The ligand-binding domain of the androgen receptor from Eulemur fulvus collaris poses a problem of mixed chemistry: nonpolar patches lie among acidic and basic side chains, and a binder must cover the former while accommodating the latter. Here the binder is a helical minibinder of 85 residues. All structures and binding outcomes below come from computation, not experiment.

Target sequence: ECQPIFLNVLEAIEPGVVCAGHDNNQPDSFAALLSSLNELGERQLVHVVKWAKALPGFRNLHVDDQMAVIQYSWMGLMVFAMGWRSFTNVNSRMLYFAPDLVFNEYRMHKSRMYSQCVRMRHLSQEFGWLQITPQEFLCMKALLLFSIIPVDGLKNQKFFDELRMNYIKELDRIIACKRKNPTSCSRRFYQLTKLLDSVQPIARELHQFTFDLLIKSHMVSVDFPEMMAEII

Starting binder: SEAELIEEVARFLARLLRSDDDEDDRIAFGASHETRMEAFQRRLLVMALLHERLRRAIRRDPELANRNSLRGAIDRYLRASGRLR

Predicted complex (target, then binder):
């Protein structure tokens, strides 16, 4: 009955299956798992950009602002989508990074990111506990793209703020579609926005893991004096 | 340098944003697997750096979190619609 044009677009642009190219016939090792996660990450970044380009109103942002919002939101988007795949494909029992890269407890440990994986699995379980619908998922994921902006703001801040507000309104509309009770709608909106709040702390832990790994392994030879000053 | 690395990532994303879908695949998946993975690792570091810069700025000015975050925007929406307070 409620078939808004906005949801039809989100359903149509949702990325398809993205594989990691992982060799599941080899023993699990830190190096092999991290290599496959990196390959998957690159593939997913390309798909995130393709998806964002097709979102209602995104192309109307200043091109520098389009770039900035993807840079800041990318990890959170991937975490959220991975949590949904884990819920829908394996009932949150494992982490469904890709059809060919599924993490059980052993892989979570071997990857040396067990604590981050536990938090991601908890996020995945929230989809079931809150009975998140596919429509709510799609709208929340789109909203995550607009979740973080640079310290100094954006080139066209007014247009971005209006666009983000419209996406917030669309989430509210989806919640109200089949609900008659304003109190129930407000409770649902609170639940869903708290779920959205939970994504950034997970993304931050993953960014910290990545920084520690790459800097300590000397895989990148760029000096980050401001970040190093904070760590010391 | 940090500035050079940030600019490198910006140019990569700008090219993806301008290209069509077929061109996106060619840009992202260049000829050498090793070269692609090295470039991706640099992109991960830039993203981590940008997040750390934001975190530090919020520690110095907590009002920045309210101004720059989705939670802040949601709370403003709720106040404007009479549903917060």
């Amino acid at each position: 009955e409620c078939q808004p044009i906005f949801l039809n677009v989100l359903e149509a642009i949702e990325p398809g299956v993205v594989c990691a190219g992982h060799d599941n016939n080899q023993p699990d090792s830190f190096a092999a798992l991290l290599s496959s996660l990196n390959e998957l990450g690159e593939r997913q970044l390309v798909h995130v950009v393709k998806w964002a380009k097709a979102l209602p109103g995104f192309r109307n942002l200043h091109v520098d602002d389009q770039m900035a919002v993807i840079q800041y939101s990318w990890m959170g988007l991937m975490v959220f989508a991975m949590g949904w795949r884990s819920f829908t494909n394996v009932n949150s029992r494992m982490l469904y990074f890709a059809p060919d890269l599924v993490f059980n407890e052993y892989r979570m440990h071997k990857s040396r990111m067990y604590s981050q994986c536990v938090r991601m699995r908890h996020l995945s379980q929230e989809f079931g506990w809150l009975q998140i619908t596919p429509q709510e998922f799609l709208c929340m994921k789109a909203l995550l793209l607009f979740s973080i902006i640079p310290v100094d703001g954006l080139k066209n801040q007014k247009f971005f703020d209006e666009l983000r507000m419209n996406y917030i309104k669309e989430l509210d509309r989806i919640i109200a579609c089949k609900r008659k009770n304003p109190t129930s709608c407000s409770r649902r909106f609170y639940q869903l926005t708290k779920l959205l709040d939970s994504v950034q702390p997970i993304a931050r832990e993953l960014h910290q893991f990545t920084f520690d790994l790459l800097i300590k392994s000397h895989m990148v030879s760029v000096d980050f004096p401001e970040m190093m000053a904070e760590i010391i | 340098s940090e500035a050079e690395l940030i600019e490198e990532v910006a140019r990569f994303l700008a090219r993806l944003l301008r290209s069509d879908d077929d061109e996106d695949d060619r840009i992202a998946f260049g000829a050498s697997h090793e070269t692609r993975m090295e470039a991706f690792q640099r992109r991960l570091l830039v993203m981590a750096l940008l997040h750390e810069r934001l975190r530090r700025a919020i520690r110095r000015d907590p009002e920045l979190a309210n101004r720059n975050s989705l939670r802040g925007a949601i709370d403003r929406y709720l106040r404007a619609s009479g549903r917060l307070r």

Each round makes replacements in the template, the best binder so far.

## Round 1

L13→F, R36→E and A73→W together leave predicted binding about the same. F13 adds target L45, V49 and I70 to leucine's contacts, and W73 reaches target D161 and M165. E36, however, trades salt bridges to target E39 and E42 for a like charge beside E42. Gains and losses may cancel, and the starting design remains the template.

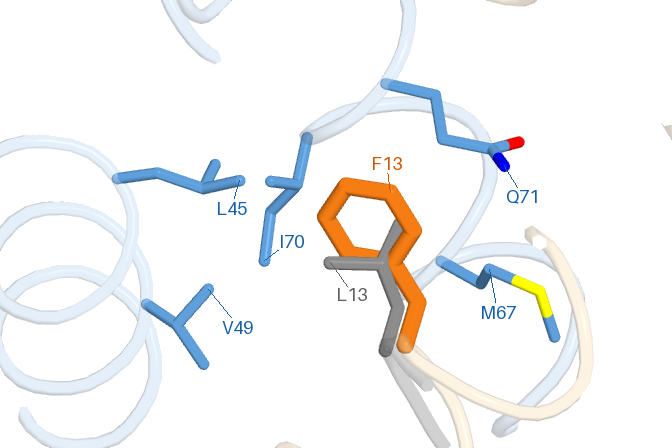
L13→F, with the old side chain gray, the new one orange, and target L45, V49, M67, I70 and Q71 blue. Here and below, any dashes link polar atoms that lie close in one sampled model; only those that persist from model to model count as bonds in the text.

## Round 2

With M47→F, L54→A and I74→V, the design is predicted to bind better and becomes the template. In helix 3, F47 keeps methionine's contacts with target L45 and W74 and adds Q71. A54 gives up target V151, while V74 keeps isoleucine's partners. The aromatic ring plausibly fills its site better, although this round cannot separate the three effects.

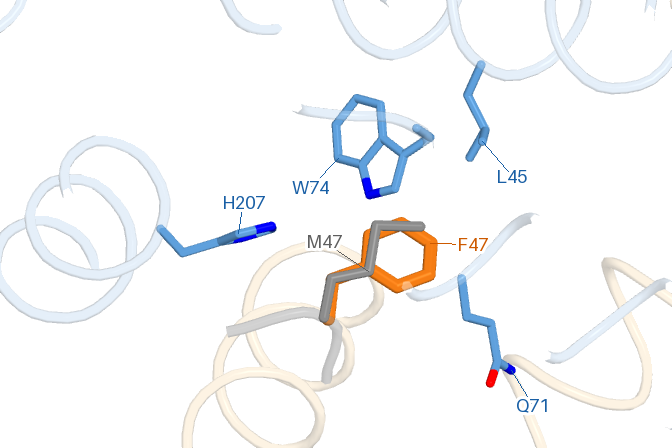
M47→F beside target L45, Q71, W74 and H207.

## Round 3

Q41→N has a neutral predicted effect and is not kept. The shorter amide in helix 3 still touches target L214 and adds a hydrogen bond to N38, which may only repay the cost of shedding water.

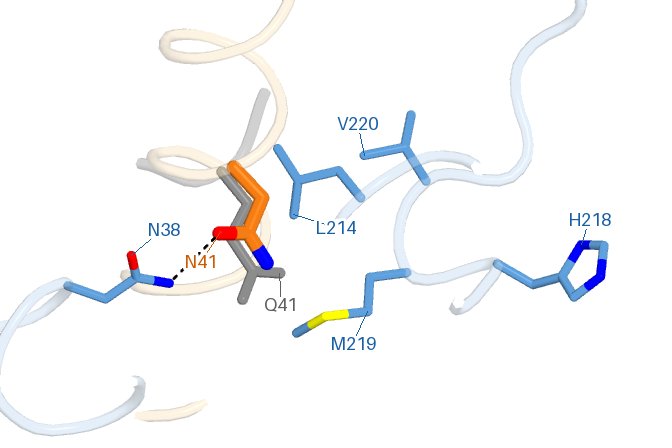
Q41→N with target N38, L214 and their neighbors.

## Round 4

L49→R, R59→E and L70→A come out ahead in the prediction, and all are carried forward. In helix 5, A70 leaves leucine's site against target L143, S147, R164 and I168, keeps L196, meets T193 and makes a backbone hydrogen bond with D197. Binder R71 also rearranges, suggesting that the helix resettles. R49 retains target M227, and position 59 has no stable partner before or after. No single replacement can take the credit.

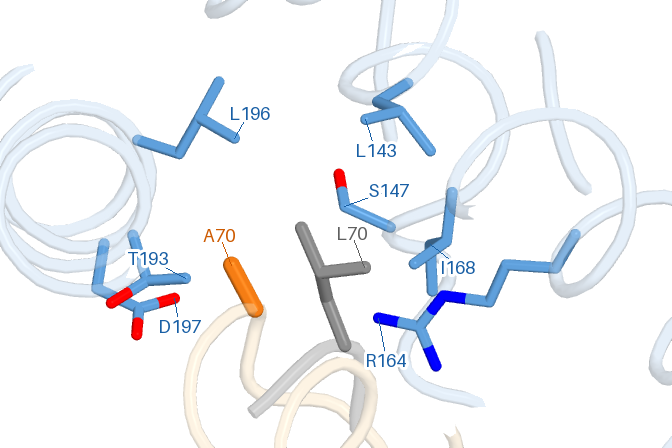
L70→A among target L143, S147, R164, I168, T193, L196 and D197.

## Round 5

R56→K, R67→K and Y77→I give a poorer predicted binder, so the template stands. In helix 5, I77 keeps target M165 and I168 but loses tyrosine's reach to K169 and F189 and its hydrogen bond to D172. K67 loses a salt bridge to target D161, while K56 gains one to E230. Losing the ring is a likely, though unisolated, cause.

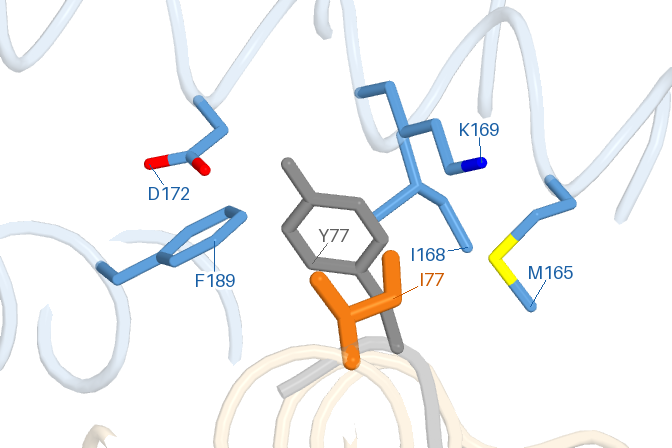
Y77→I against target M165, I168, K169, D172 and F189.

## Round 6

The prediction hardly moves with A14→L, N68→R and A70→L, and none is retained. L14 only grazes the target, R68 shifts from target I149 to P150, and L70 returns to target S147, R164 and I168. In this company, leucine at 70 is no evident handicap.

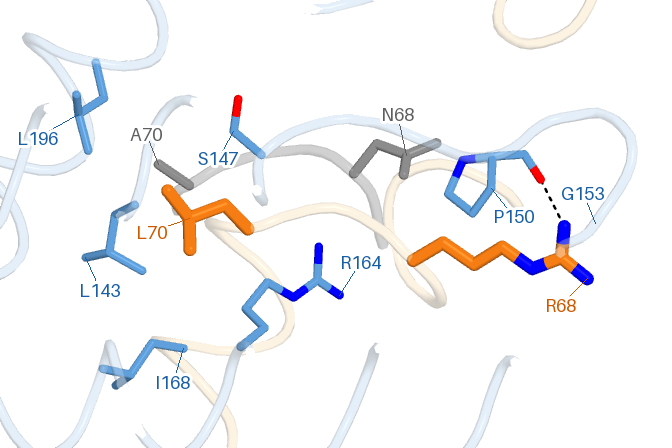
N68→R and A70→L, with the old binder laid onto the new pose, near target S147, P150, R164 and I168.

## Round 7

F47→V is computed to be unfavorable, and phenylalanine stays. Valine keeps target W74 and touches H207 but loses L45 and Q71. Farther away, binder D24 loses its salt bridge to target K53. This lone replacement suggests that position 47 needs more bulk than a short, branched side chain offers.

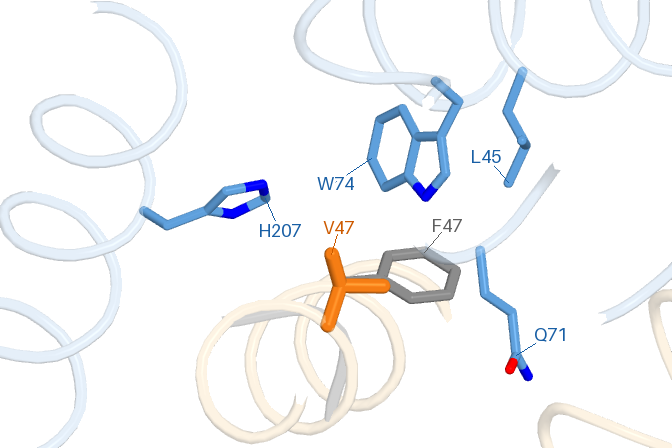
F47→V beside target L45, Q71, W74 and H207.

## Round 8

The predicted effect of R55→M is slightly positive, and it enters the template. Arginine in helix 3 holds a positive charge against target R204. Methionine keeps that contact without the charge and adds I148, while binder E52 gains a salt bridge to target R204. Relief of repulsion is a reasonable explanation.

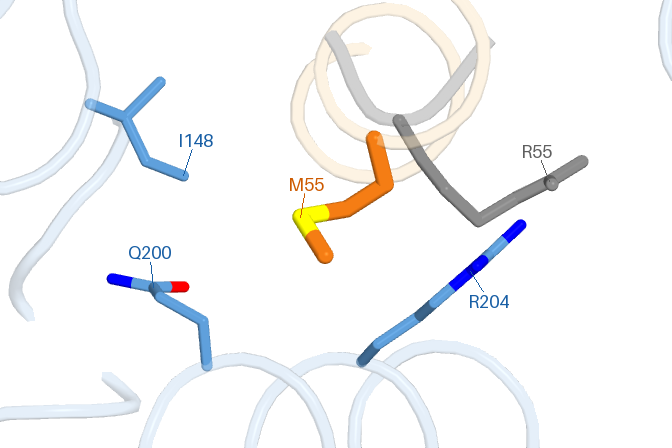
R55→M near target I148, Q200 and R204.

## Round 9

R36→Y, F40→Y and M55→S come out level in the prediction, leaving the template unchanged. Y36 exchanges its salt bridges for a hydrogen bond to target E42. Y40 bonds to the target backbone at G41 and E42 but leaves N38 and W74, and S55 loses target I148. The new polar bonds may offset these losses.

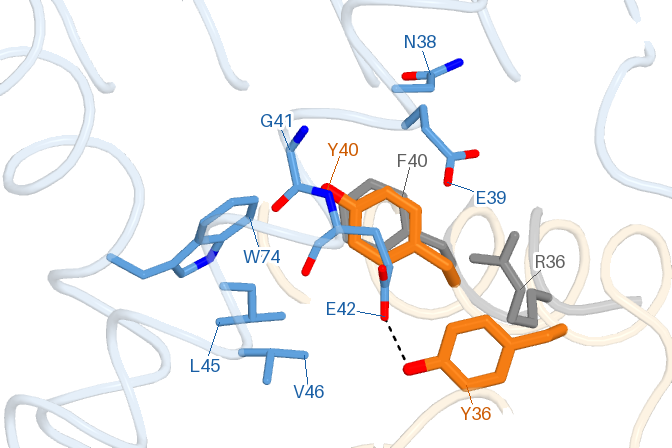
F40→Y and R36→Y around target N38, E39, G41, E42 and W74.

## Round 10

R56→A makes little predicted difference and is set aside. Shortening this helix 3 side chain removes a like charge near target R204, but also a hydrogen bond to the backbone of I231, perhaps an even trade.

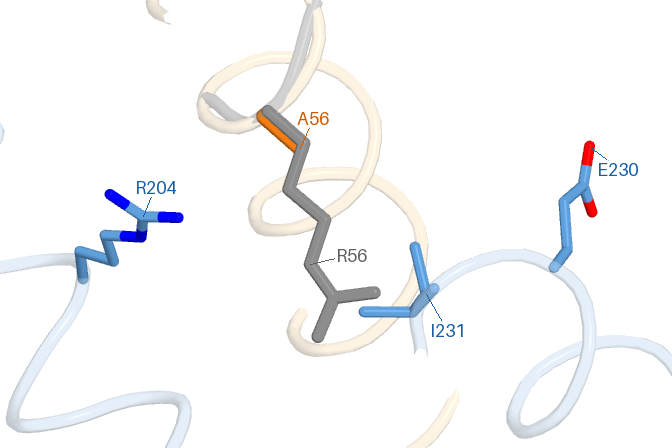
R56→A with target R204, E230 and I231.

## Round 11

M37→Y is computed to be neutral, so methionine remains. Early in helix 3, it lies against target N38, E39 and E42, whereas tyrosine meets only N38. The lost contacts seem to contribute little.

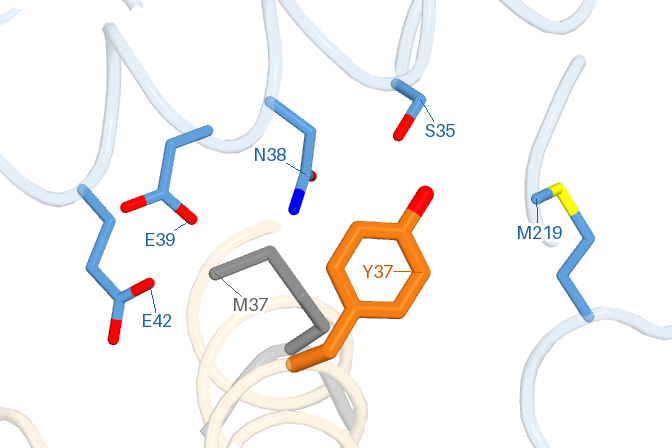
M37→Y near target S35, N38, E39, E42 and M219.

## Round 12

A48→N, A54→W and Y77→F come out slightly behind in the prediction and are dropped. N48 adds hydrogen bonds to target H207 and T210, and W54 extends beyond target Y72 to I148, I149 and Q200. F77 keeps tyrosine's packing but cannot hydrogen-bond to target D172. That loss, or the cost of fitting larger groups into helix 3, may outweigh the additions.

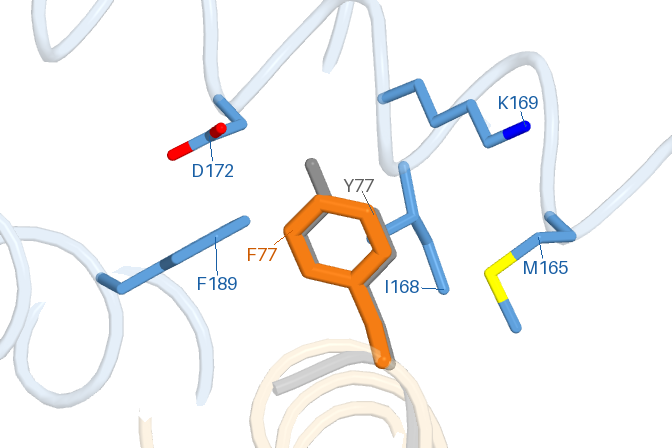
Y77→F against target M165, I168, K169, D172 and F189.

## Round 13

With V9→T and A54→V, predicted binding is essentially unchanged, and the template holds. Either residue at 9 merely brushes target Q71. V54 adds target I148 and P150 to alanine's contact with Y72, and the contacts do not explain why no benefit follows.

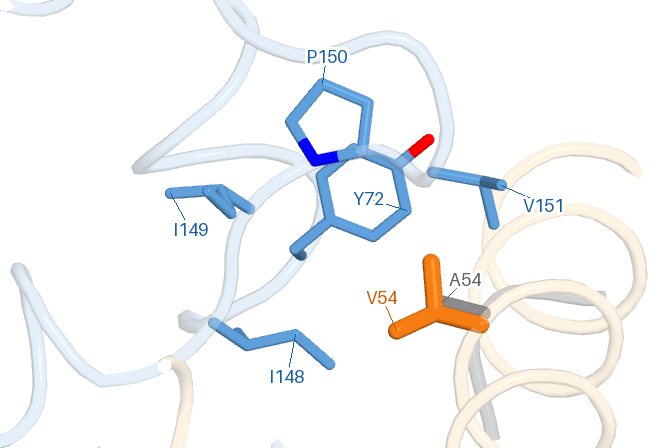
A54→V beside target Y72, I148, I149, P150 and V151.

## Round 14

L13→V and D75→F yield a comparable predicted binder, and neither is adopted. In helix 1, V13 keeps target M67 and swaps Q71 for I70. In helix 5, F75 loses aspartate's hydrogen bond to target Y190 and finds no lasting partner. Both positions appear tolerant, at least in this pairing.

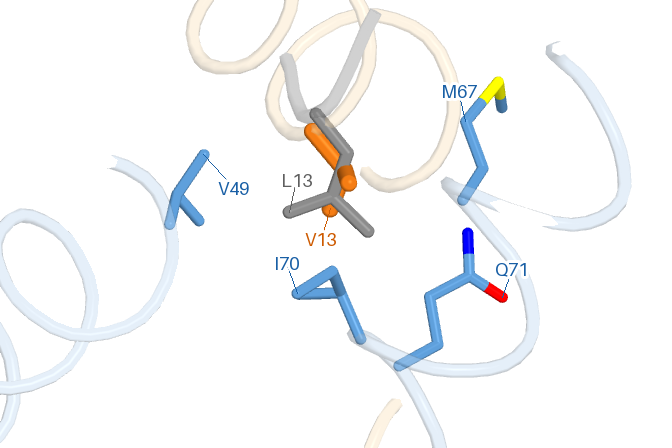
L13→V among target V49, M67, I70 and Q71.

## Round 15

The D24→Q variant is predicted to bind better and takes over as the template. This helix 2 residue still lies against target K50, while its salt bridge to K53 becomes a hydrogen bond. The contacts alone do not explain the gain, though a neutral amide may be cheaper to bury than a carboxylate.

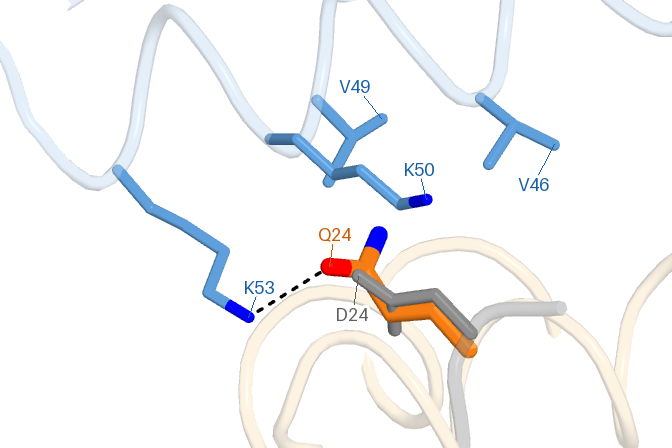
D24→Q with target V46, V49, K50 and K53.

## Round 16

A28→V and L45→I are computed to be slightly favorable, and both are kept. In helix 2, V28 rests against target E42 and V46, which alanine scarcely reaches. In helix 3, I45 keeps target F211, L214 and I215 and adds V220, F224 and M227. Closer packing at either site could account for the gain.

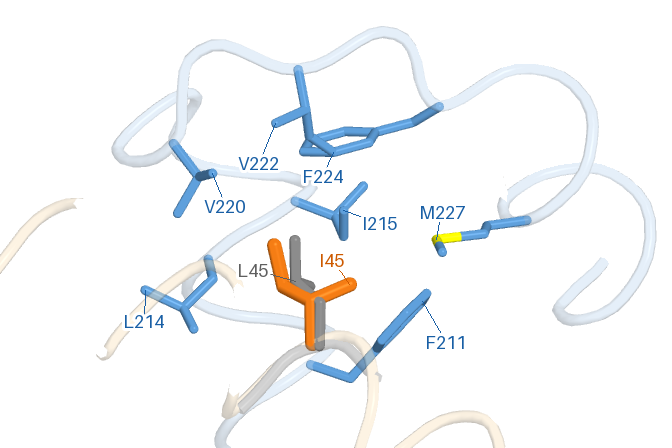
Binder L45→I among target F211, L214, I215, V220, V222, F224 and M227.

## Round 17

With L17→S, the design is predicted to bind worse, so leucine stays. From helix 1, leucine contacts target K53, F58, Q66 and M67, of which serine retains only M67. The small polar side chain probably leaves this largely nonpolar site underfilled.

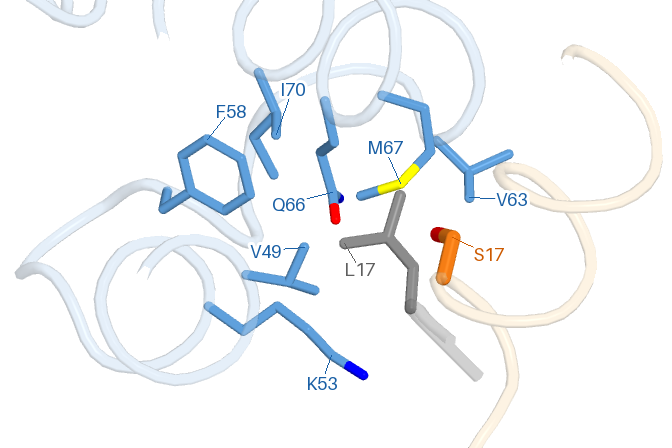
L17→S near target K53, F58, Q66 and M67.

## The final design

The best design overall is the template from round 16, a far better predicted binder than the start. It carries D24→Q, A28→V, L45→I, M47→F, L49→R, L54→A, R55→M, R59→E, L70→A and I74→V.

Final binder: SEAELIEEVARFLARLLRSDDDEQDRIVFGASHETRMEAFQRRLIVFARLHERAMRAIERDPELANRNSARGAVDRYLRASGRLR

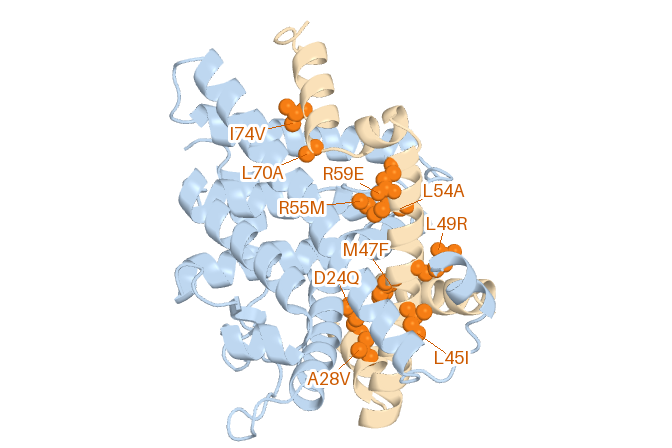
The whole final complex, with the target pale blue, the binder pale orange and side chains that differ from the start as orange spheres.

## What the target asks of a binder

The predictions most clearly favor substantial nonpolar side chains at two binder positions: leucine at 17, against target F58 and M67, and phenylalanine at 47, against target L45, Q71 and W74. Tyrosine at 77 probably provides another anchor, combining ring packing with a hydrogen bond to target D172, although it is varied only alongside other replacements.

At two basic sites, the predictions prefer neutral partners: glutamine at 24 beside target K50 and K53 and, more modestly, methionine at 55 beside target R204. Branched nonpolar residues at 28 and 45 help slightly as a pair. Alanine suffices at 54 and 70, without being shown to be necessary.

The predictions argue against shrinking the anchors or placing a positive charge at 55. They also give little reason to add bulk or hydrogen bonds for their own sake, since variants with extra contacts at binder positions 13, 41, 48, 54 and 73 fail to come out ahead.